Side chain by side chain: a nanobody against a GIY-YIG protein

The target was a bacterial GIY-YIG domain-containing protein: MVQEYKGPYQYSDKVVGDWNSDEIGVYYCGYLSNGKLTVLYVGRGVGDGGIRGRLLNHLRNDYWPDVTHFGYRVCSTTKEAEDFEASEIKRLQPKYNKQGK

The starting binder was a nanobody of 119 residues: QVQLQESGGGLVQAGGSLRLSCAASERGVFTDFAGWYRQAPGKEREFVATIHGDGVTNYADSVKGRFTISRDNAKNTVYLQMNSLKPEDTAVYYCAAARIVRGRPTTYWGQGTQVTVSS

Modelled complex:
């Protein structure tokens, strides 16, 4: 079962690094407009480190200067996270998930 | 080639102010997004302030109420007004732009300007 949205949190090495979690699920990266996240990327964290591990990887390897905040939804299984990620990408059509268009 | 050039850094006492500027070598570079980032020794680069195409601004929690980003499209320049500076604001400050070029996200970074805040 996909849990409720949690966020927004500041997208930084300190915030993500201080987060003690191995939870898996779907995450959203973007910026705030009137307190609401405008989503620029959707991904999933299902391997070692879960959502947190993927966010740290993006912070260090993907230079998205217009991403300032993130949020997430915890999933119960890898398959649930994969299916939910695909659904959210289709729904939101985020800037960094449709490169080349 | 698009180039971004920062200026306005320097040494300032705690409680002081500085204004950083970033000029782009082409028109339209800052239209969709401009931002300021900083990196202190031994730490990862972190966002400080951003301004987006619709004028929306975002600030890191550590600088809210002290720093203000602004953009002058006529001068192809973005600014960071830094007030009430603290020693923990000491870092190299980088300006950034991002836009879509031929369907591809394209990011530009400046070379950075040093800000040092002494207590």
């Amino acid at each position: 079962m996909v849990q409720e949205y949690k966020g927004p949190y500041q997208y930084s090495d300190k915030v993500v690094g201080d987060w003690n979690s191995d939870e898996i699920g779907v995450y959203y990266c973007g910026y705030l407009s009137n307190g609401k996240l405008t989503v620029l990327y959707v991904g999933r964290g299902v391997g070692d480190g879960g959502i947190r591990g993927r966010l740290l990887n993006h912070l260090r390897n993907d230079y998205w200067p217009d991403v300032t905040h993130f949020g997430y939804r915890v999933c119960s299984t890898t398959k649930e996270a994969e299916d939910f990620e695909a659904s959210e990408i289709k729904r939101l059509q985020p800037k960094y998930n449709k490169q080349g268009k | 080639q698009v180039q971004l050039q920062e200026s306005g850094g320097g040494l300032v006492q705690a409680g002081g102010s500085l204004r950083l500027s970033c000029a782009a070598s082409e028109r339209g570079v800052f239209t969709d997004f401009a931002g300021w980032y900083r990196q202190a020794p031994g730490k990862e680069r972190e966002f400080v302030a951003t301004i987006h195409g619709d004028g929306v601004t975002n600030y890191a929690d550590s600088v809210k109420g002290r720093f203000t980003i602004s953009r002058d499209n006529a001068k192809n320049t973005v600014y960071l007004q830094m007030n009430s500076l603290k020693p923990e604001d000491t870092a190299v400050y980088y300006c950034a732009a991002a836009r879509i070029v031929r369907g591809r996200p394209t990011t530009y970074w400046g070379q950075g300007t040093q800000v040092t805040v002494s207590s």

The site included a target loop carrying Pro65 and Asp66, strand residues Tyr31, Leu32, Ser33, Thr68 and His69, and helical residues Lys95, Tyr96 and Gln99. Numbering runs sequentially along each chain, not by an antibody scheme. All structures and binding effects here were computed, and none was measured. Each step applied substitutions to the best design so far, the incumbent.

The first step changed the binder's asparagine 58 to leucine, in CDR2. The asparagine had hydrogen-bonded to the target's Thr68, His69 and Leu32 backbone. The modelled interaction became much weaker, and no reliable binding pose emerged. Leucine is similar in size, but its side chain cannot form hydrogen bonds, which probably mattered here.

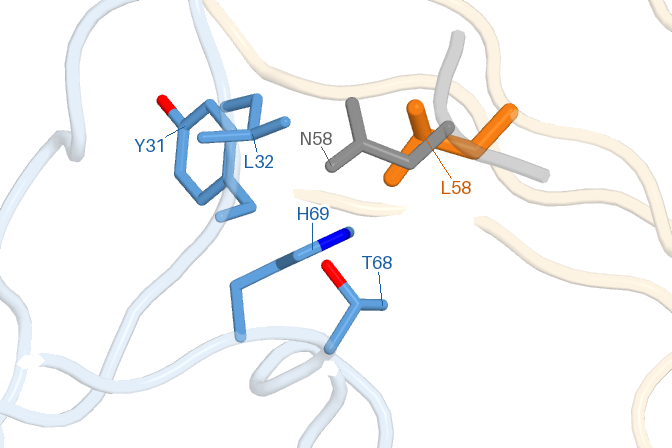
Asparagine 58 to leucine, with the old side chain in gray, the new one in orange, and target residues Tyr31, Leu32, Thr68 and His69 in blue. The close-ups each come from a single predicted structure, whose polar contacts are dashed; the description keeps to bonds found in a majority of the models.

Step two took histidine 52 to aspartate, replacing a CDR2 ring that rested against the target's Tyr31 and Asp66. This was predicted to be severely damaging, and the binder's placement became uncertain. Losing the ring was a plausible cause, perhaps compounded by putting a negative charge beside Asp66.

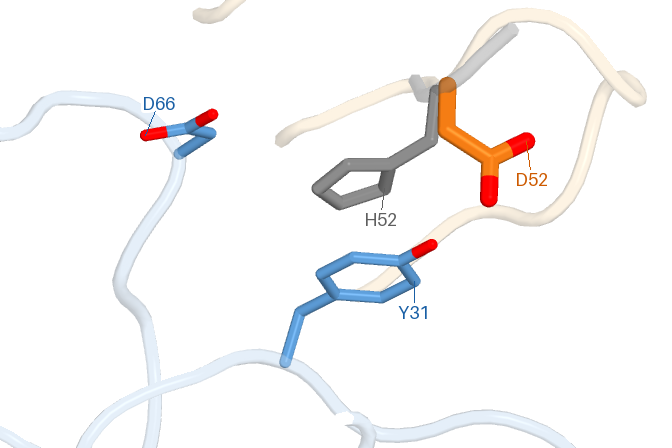
Histidine 52 to aspartate, laid onto the earlier pose beside target Tyr31 and Asp66.

In CDR3, alanine 98 to leucine enlarged a side chain that only grazed the target's Pro65. The variant was superior by the score and became the incumbent. Leucine packed against the proline, suggesting that its longer hydrocarbon chain filled space that alanine's methyl group had left open.

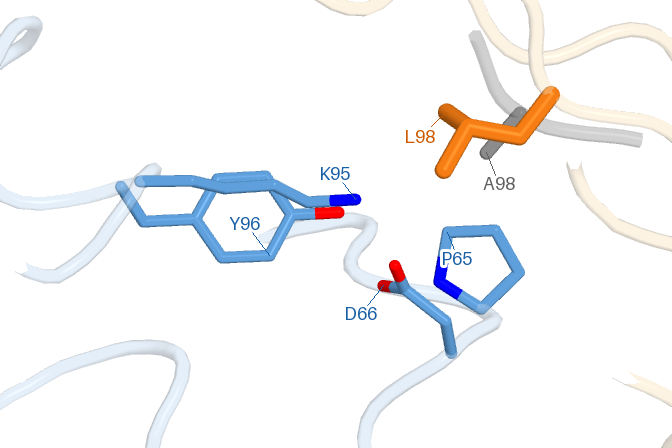
Alanine 98 to leucine, with target Pro65, Asp66, Lys95 and Tyr96.

Further along CDR3 came proline 105 to alanine, removing a ring that lay against the target's Tyr96 and Gln99. The substitution was predicted to be tolerated, with no clear gain, so proline stayed. Alanine made no lasting target contact, implying that the proline's packing had contributed little.

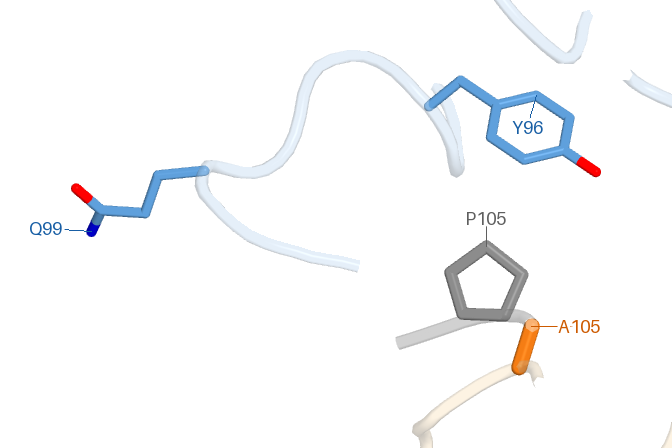
Proline 105 to alanine, with target Tyr96 and Gln99.

Step five tried histidine 52 to leucine, again at the contact with target Tyr31 and Asp66. The variant was far inferior by the score and could not be placed with confidence. Since leucine is uncharged, repulsion alone could not explain both losses at this position. Something about histidine itself seemed to matter.

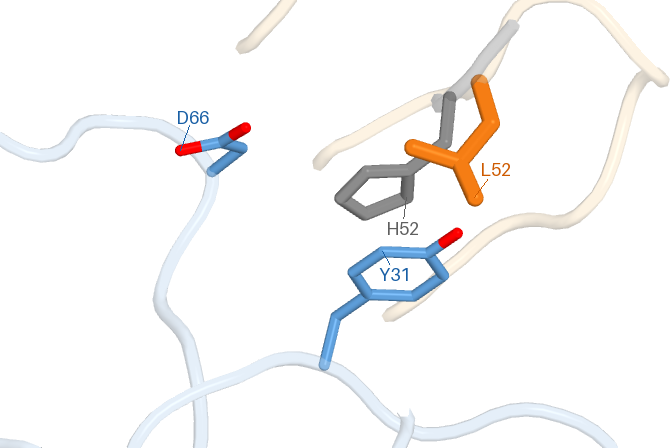
Histidine 52 to leucine, overlaid on the earlier pose with target Tyr31 and Asp66.

Next, asparagine 58 to glutamine lengthened the side chain that bonded to the target's Leu32, Thr68 and His69. This nanobody was predicted to bind much more weakly, and it had no dependable pose. Glutamine keeps the amide but carries it one carbon further out, so the site probably needed the hydrogen-bonding group at a precise distance.

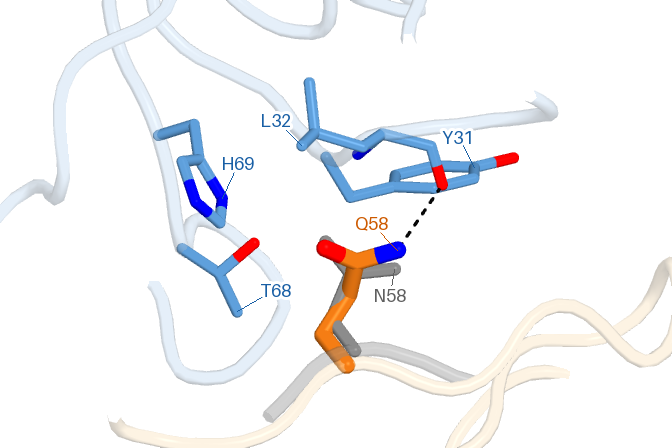
Asparagine 58 to glutamine, with target Tyr31, Leu32, Thr68 and His69.

Step seven combined histidine 52 to phenylalanine with proline 105 to methionine. On the target, the histidine had touched Tyr31 and Asp66, and the proline Tyr96 and Gln99. The pair was predicted to be highly damaging and left the complex uncertain. Earlier steps cast suspicion on position 52, but this variant could not separate the two effects.

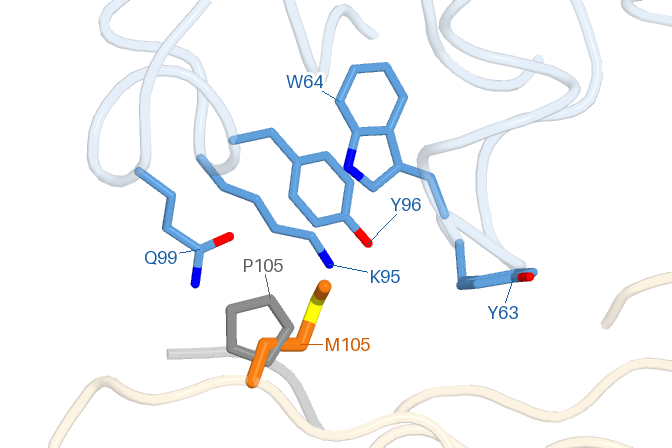
Proline 105 to methionine, laid onto the earlier pose near target Tyr63, Trp64, Lys95, Tyr96 and Gln99.

Another pair followed, both in CDR3: proline 105 to glycine and threonine 107 to serine. The proline had met target Tyr96 and Gln99, while the threonine lay against Pro65. The modelled interaction got stronger, and both substitutions joined Leu98 in the incumbent. Serine still touched Pro65, glycine had no steady partner, and the binder's Asn58 gained packing against target His69. A more flexible loop may have let the nanobody settle differently, though neither substitution could be credited alone.

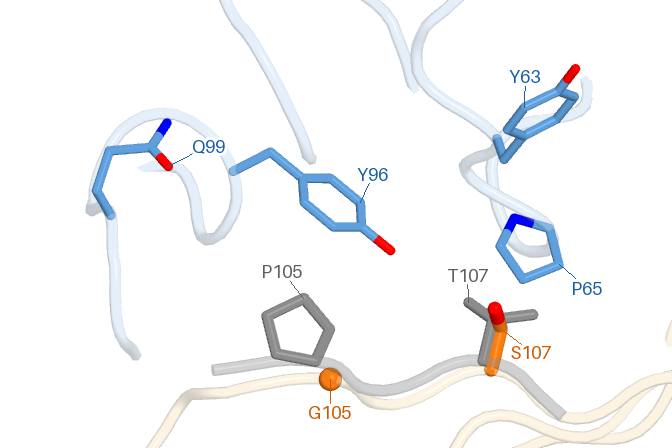
Proline 105 to glycine and threonine 107 to serine, with target Tyr63, Pro65, Tyr96 and Gln99.

Step nine made histidine 52 to phenylalanine by itself, exchanging the ring next to target Tyr31 and Asp66. Predicted binding fell sharply, with no trustworthy pose. This substitution was therefore harmful without any methionine at 105. An aromatic ring was apparently not enough, perhaps because phenylalanine is larger and lacks histidine's polar nitrogens.

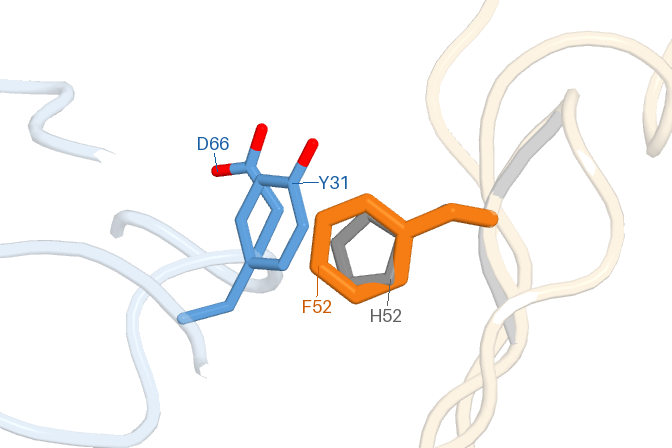
Histidine 52 to phenylalanine, superimposed on the earlier pose with target Tyr31 and Asp66.

In CDR1, phenylalanine 33 to aspartate replaced a ring packed against the target's Pro65 and Asp66. By the score, the result was greatly inferior, and its binding geometry was unresolved. The likely cost was the broad nonpolar face covering the proline, and an acid near Asp66 may have added to it.

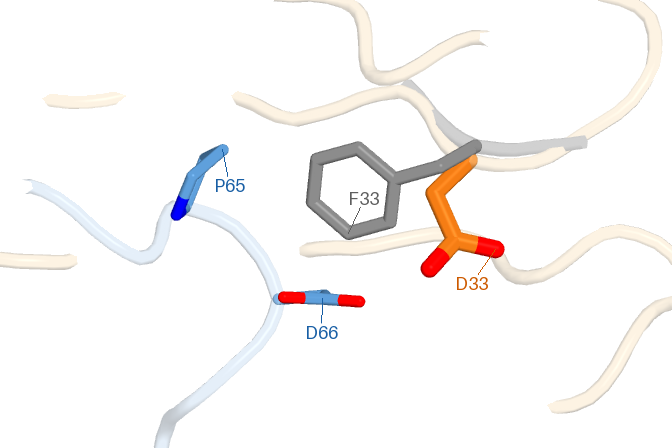
Phenylalanine 33 to aspartate, laid onto the earlier pose with target Pro65 and Asp66.

Step eleven changed glycine 103 to serine, at a CDR3 position with no regular target contact. Predicted binding was essentially unchanged, and the incumbent kept its glycine. A backbone hydrogen bond appeared between Ser103 and target Gln99, and the binder's Arg45 came to rest on target Tyr63. Why these added contacts brought no benefit was unclear.

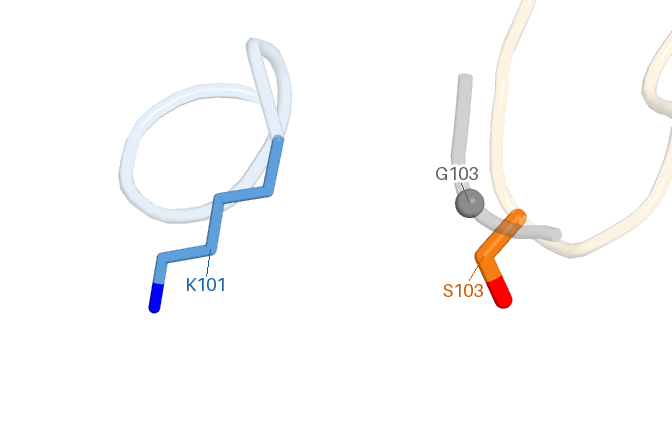
Glycine 103 to serine, with target Lys101.

Phenylalanine 33 to threonine then came together with histidine 52 to lysine. Between them, the old rings had covered the target's Tyr31, Pro65 and Asp66. The modelled interaction weakened drastically, and no convincing arrangement remained. Both positions had already proved sensitive, so either substitution might have been responsible.

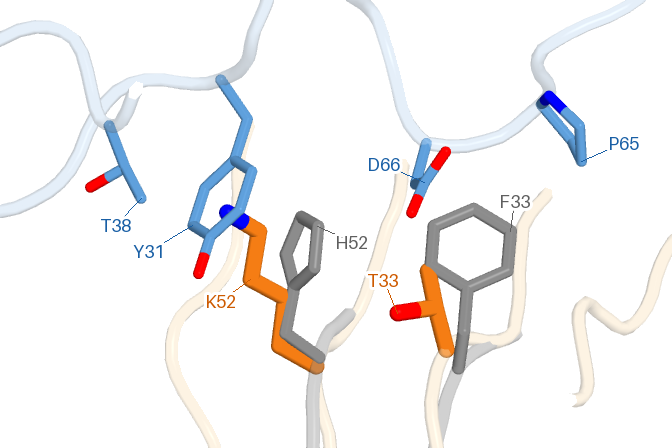
Phenylalanine 33 to threonine and histidine 52 to lysine, overlaid on the earlier pose with target Tyr31, Thr38, Pro65 and Asp66.

Step thirteen took glycine 105 to glutamine, where the glycine had made no consistent contact with the target. The variant was predicted to bind more tightly and became the incumbent. Glutamine hydrogen-bonded to target Lys95 and Tyr96, while the binder's His52 lost its packing on Asp66. A long polar side chain probably offered these helical residues bonds that proline, alanine and glycine had not supplied.

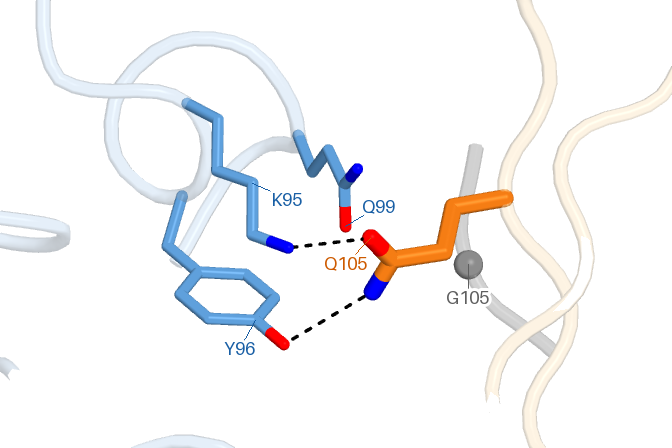
Glycine 105 to glutamine, with target Lys95, Tyr96 and Gln99.

On that background came histidine 52 to isoleucine, with the histidine now touching only target Tyr31. The substitution was predicted to be very damaging, and the pose was again unreliable. Even without the Asp66 contact, histidine's flat, polar ring seemed to provide a fit that a branched hydrocarbon could not.

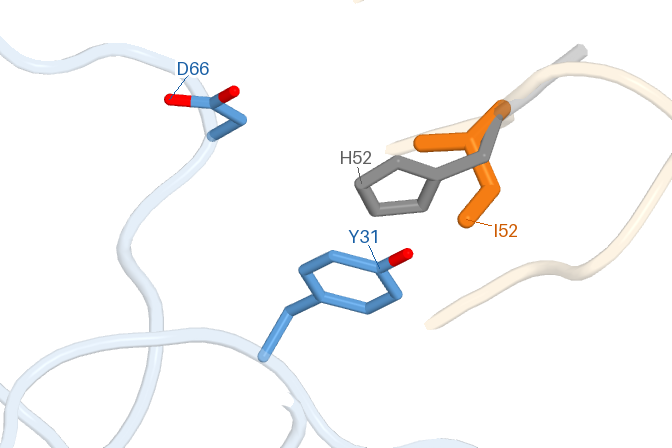
Histidine 52 to isoleucine, laid onto the earlier pose with target Tyr31 and Asp66.

Step fifteen changed phenylalanine 33 to valine, at the contact with target Pro65 and Asp66. The nanobody was predicted to bind far more weakly and had no well-defined position. Valine is nonpolar but short, which suggested that the ring's reach and shape mattered beyond its hydrophobicity.

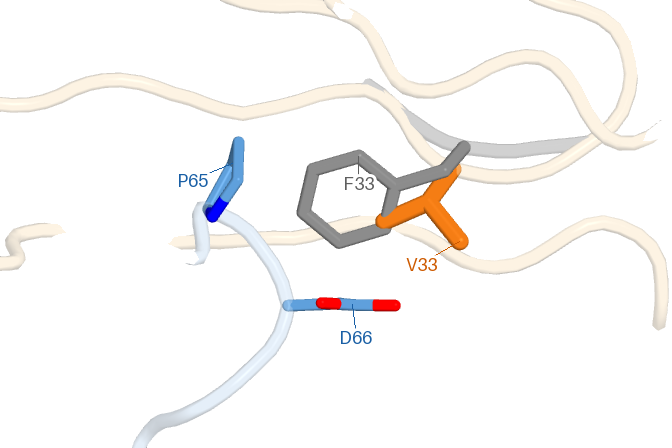
Phenylalanine 33 to valine, superimposed on the earlier pose with target Pro65 and Asp66.

Phenylalanine 33 to arginine put a long, positive side chain in place of the same ring on target Pro65 and Asp66. This was much inferior by the score, with no credible pose. Any attraction to Asp66 apparently could not repay the lost packing.

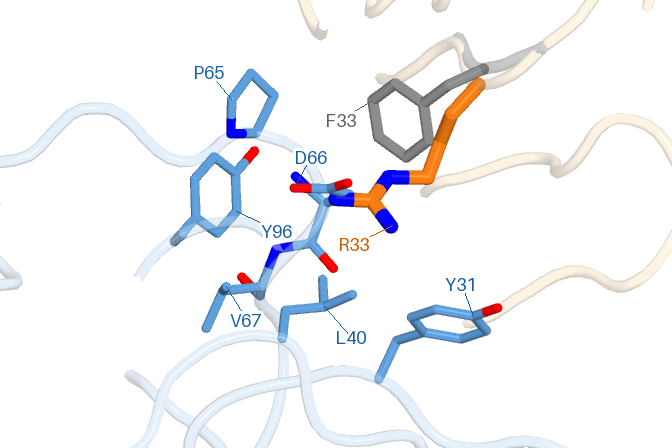
Phenylalanine 33 to arginine, with target residues including Tyr31, Pro65, Asp66 and Val67.

Step seventeen paired phenylalanine 33 to arginine with leucine 98 to lysine. In the incumbent, both old residues packed against target Pro65 and Asp66. The modelled interaction was far weaker, and the binder could not be reliably positioned. Arginine alone had already caused a large loss, so the lysine's own effect remained unknown.

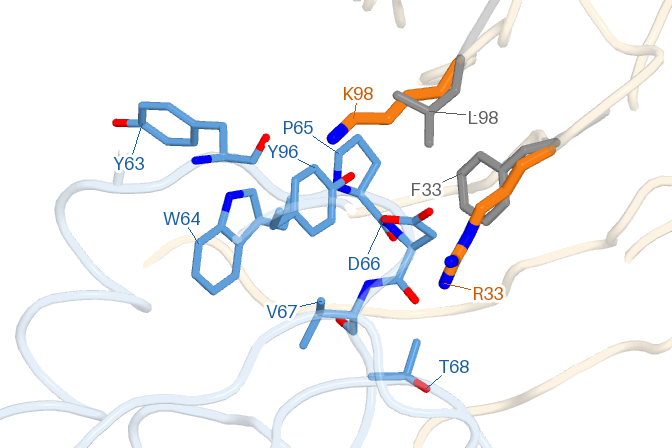
Phenylalanine 33 to arginine and leucine 98 to lysine, laid onto the earlier pose with target residues including Trp64, Pro65 and Asp66.

The best design overall came from step thirteen and carried Leu98, Gln105 and Ser107. It was far superior to the start by the score, and its interface was predicted with confidence.

Its sequence was: QVQLQESGGGLVQAGGSLRLSCAASERGVFTDFAGWYRQAPGKEREFVATIHGDGVTNYADSVKGRFTISRDNAKNTVYLQMNSLKPEDTAVYYCAALRIVRGRQTSYWGQGTQVTVSS

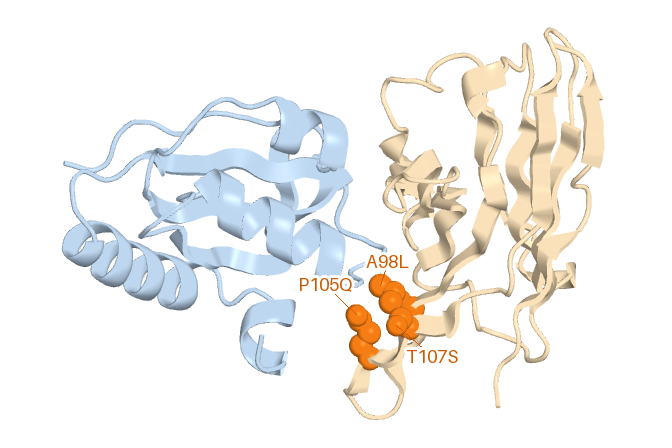
The final complex, with the target in pale blue, the binder in pale orange, and side chains that differ from the start as orange spheres.

The predictions favored a binder that surrounded the target's Pro65 with substantial nonpolar side chains: phenylalanine at 33 and leucine rather than alanine at 98. The binder's framework residues Tyr37 and Trp109 also packed there, with Tyr37 bonding to the proline's backbone, though neither was varied. Along the target's strands, the preference was for histidine at binder position 52, against Tyr31, and asparagine at 58, bonded to Leu32, Thr68 and His69.

CDR3 allowed more freedom. The favored residue at 105 was glutamine, reaching target Lys95 and Tyr96, while serine at 107 was never assessed alone. The changes to avoid were replacements of the binder's Phe33, His52 and Asn58, where every variant tried, even a chemically similar one, was predicted to bind much more weakly.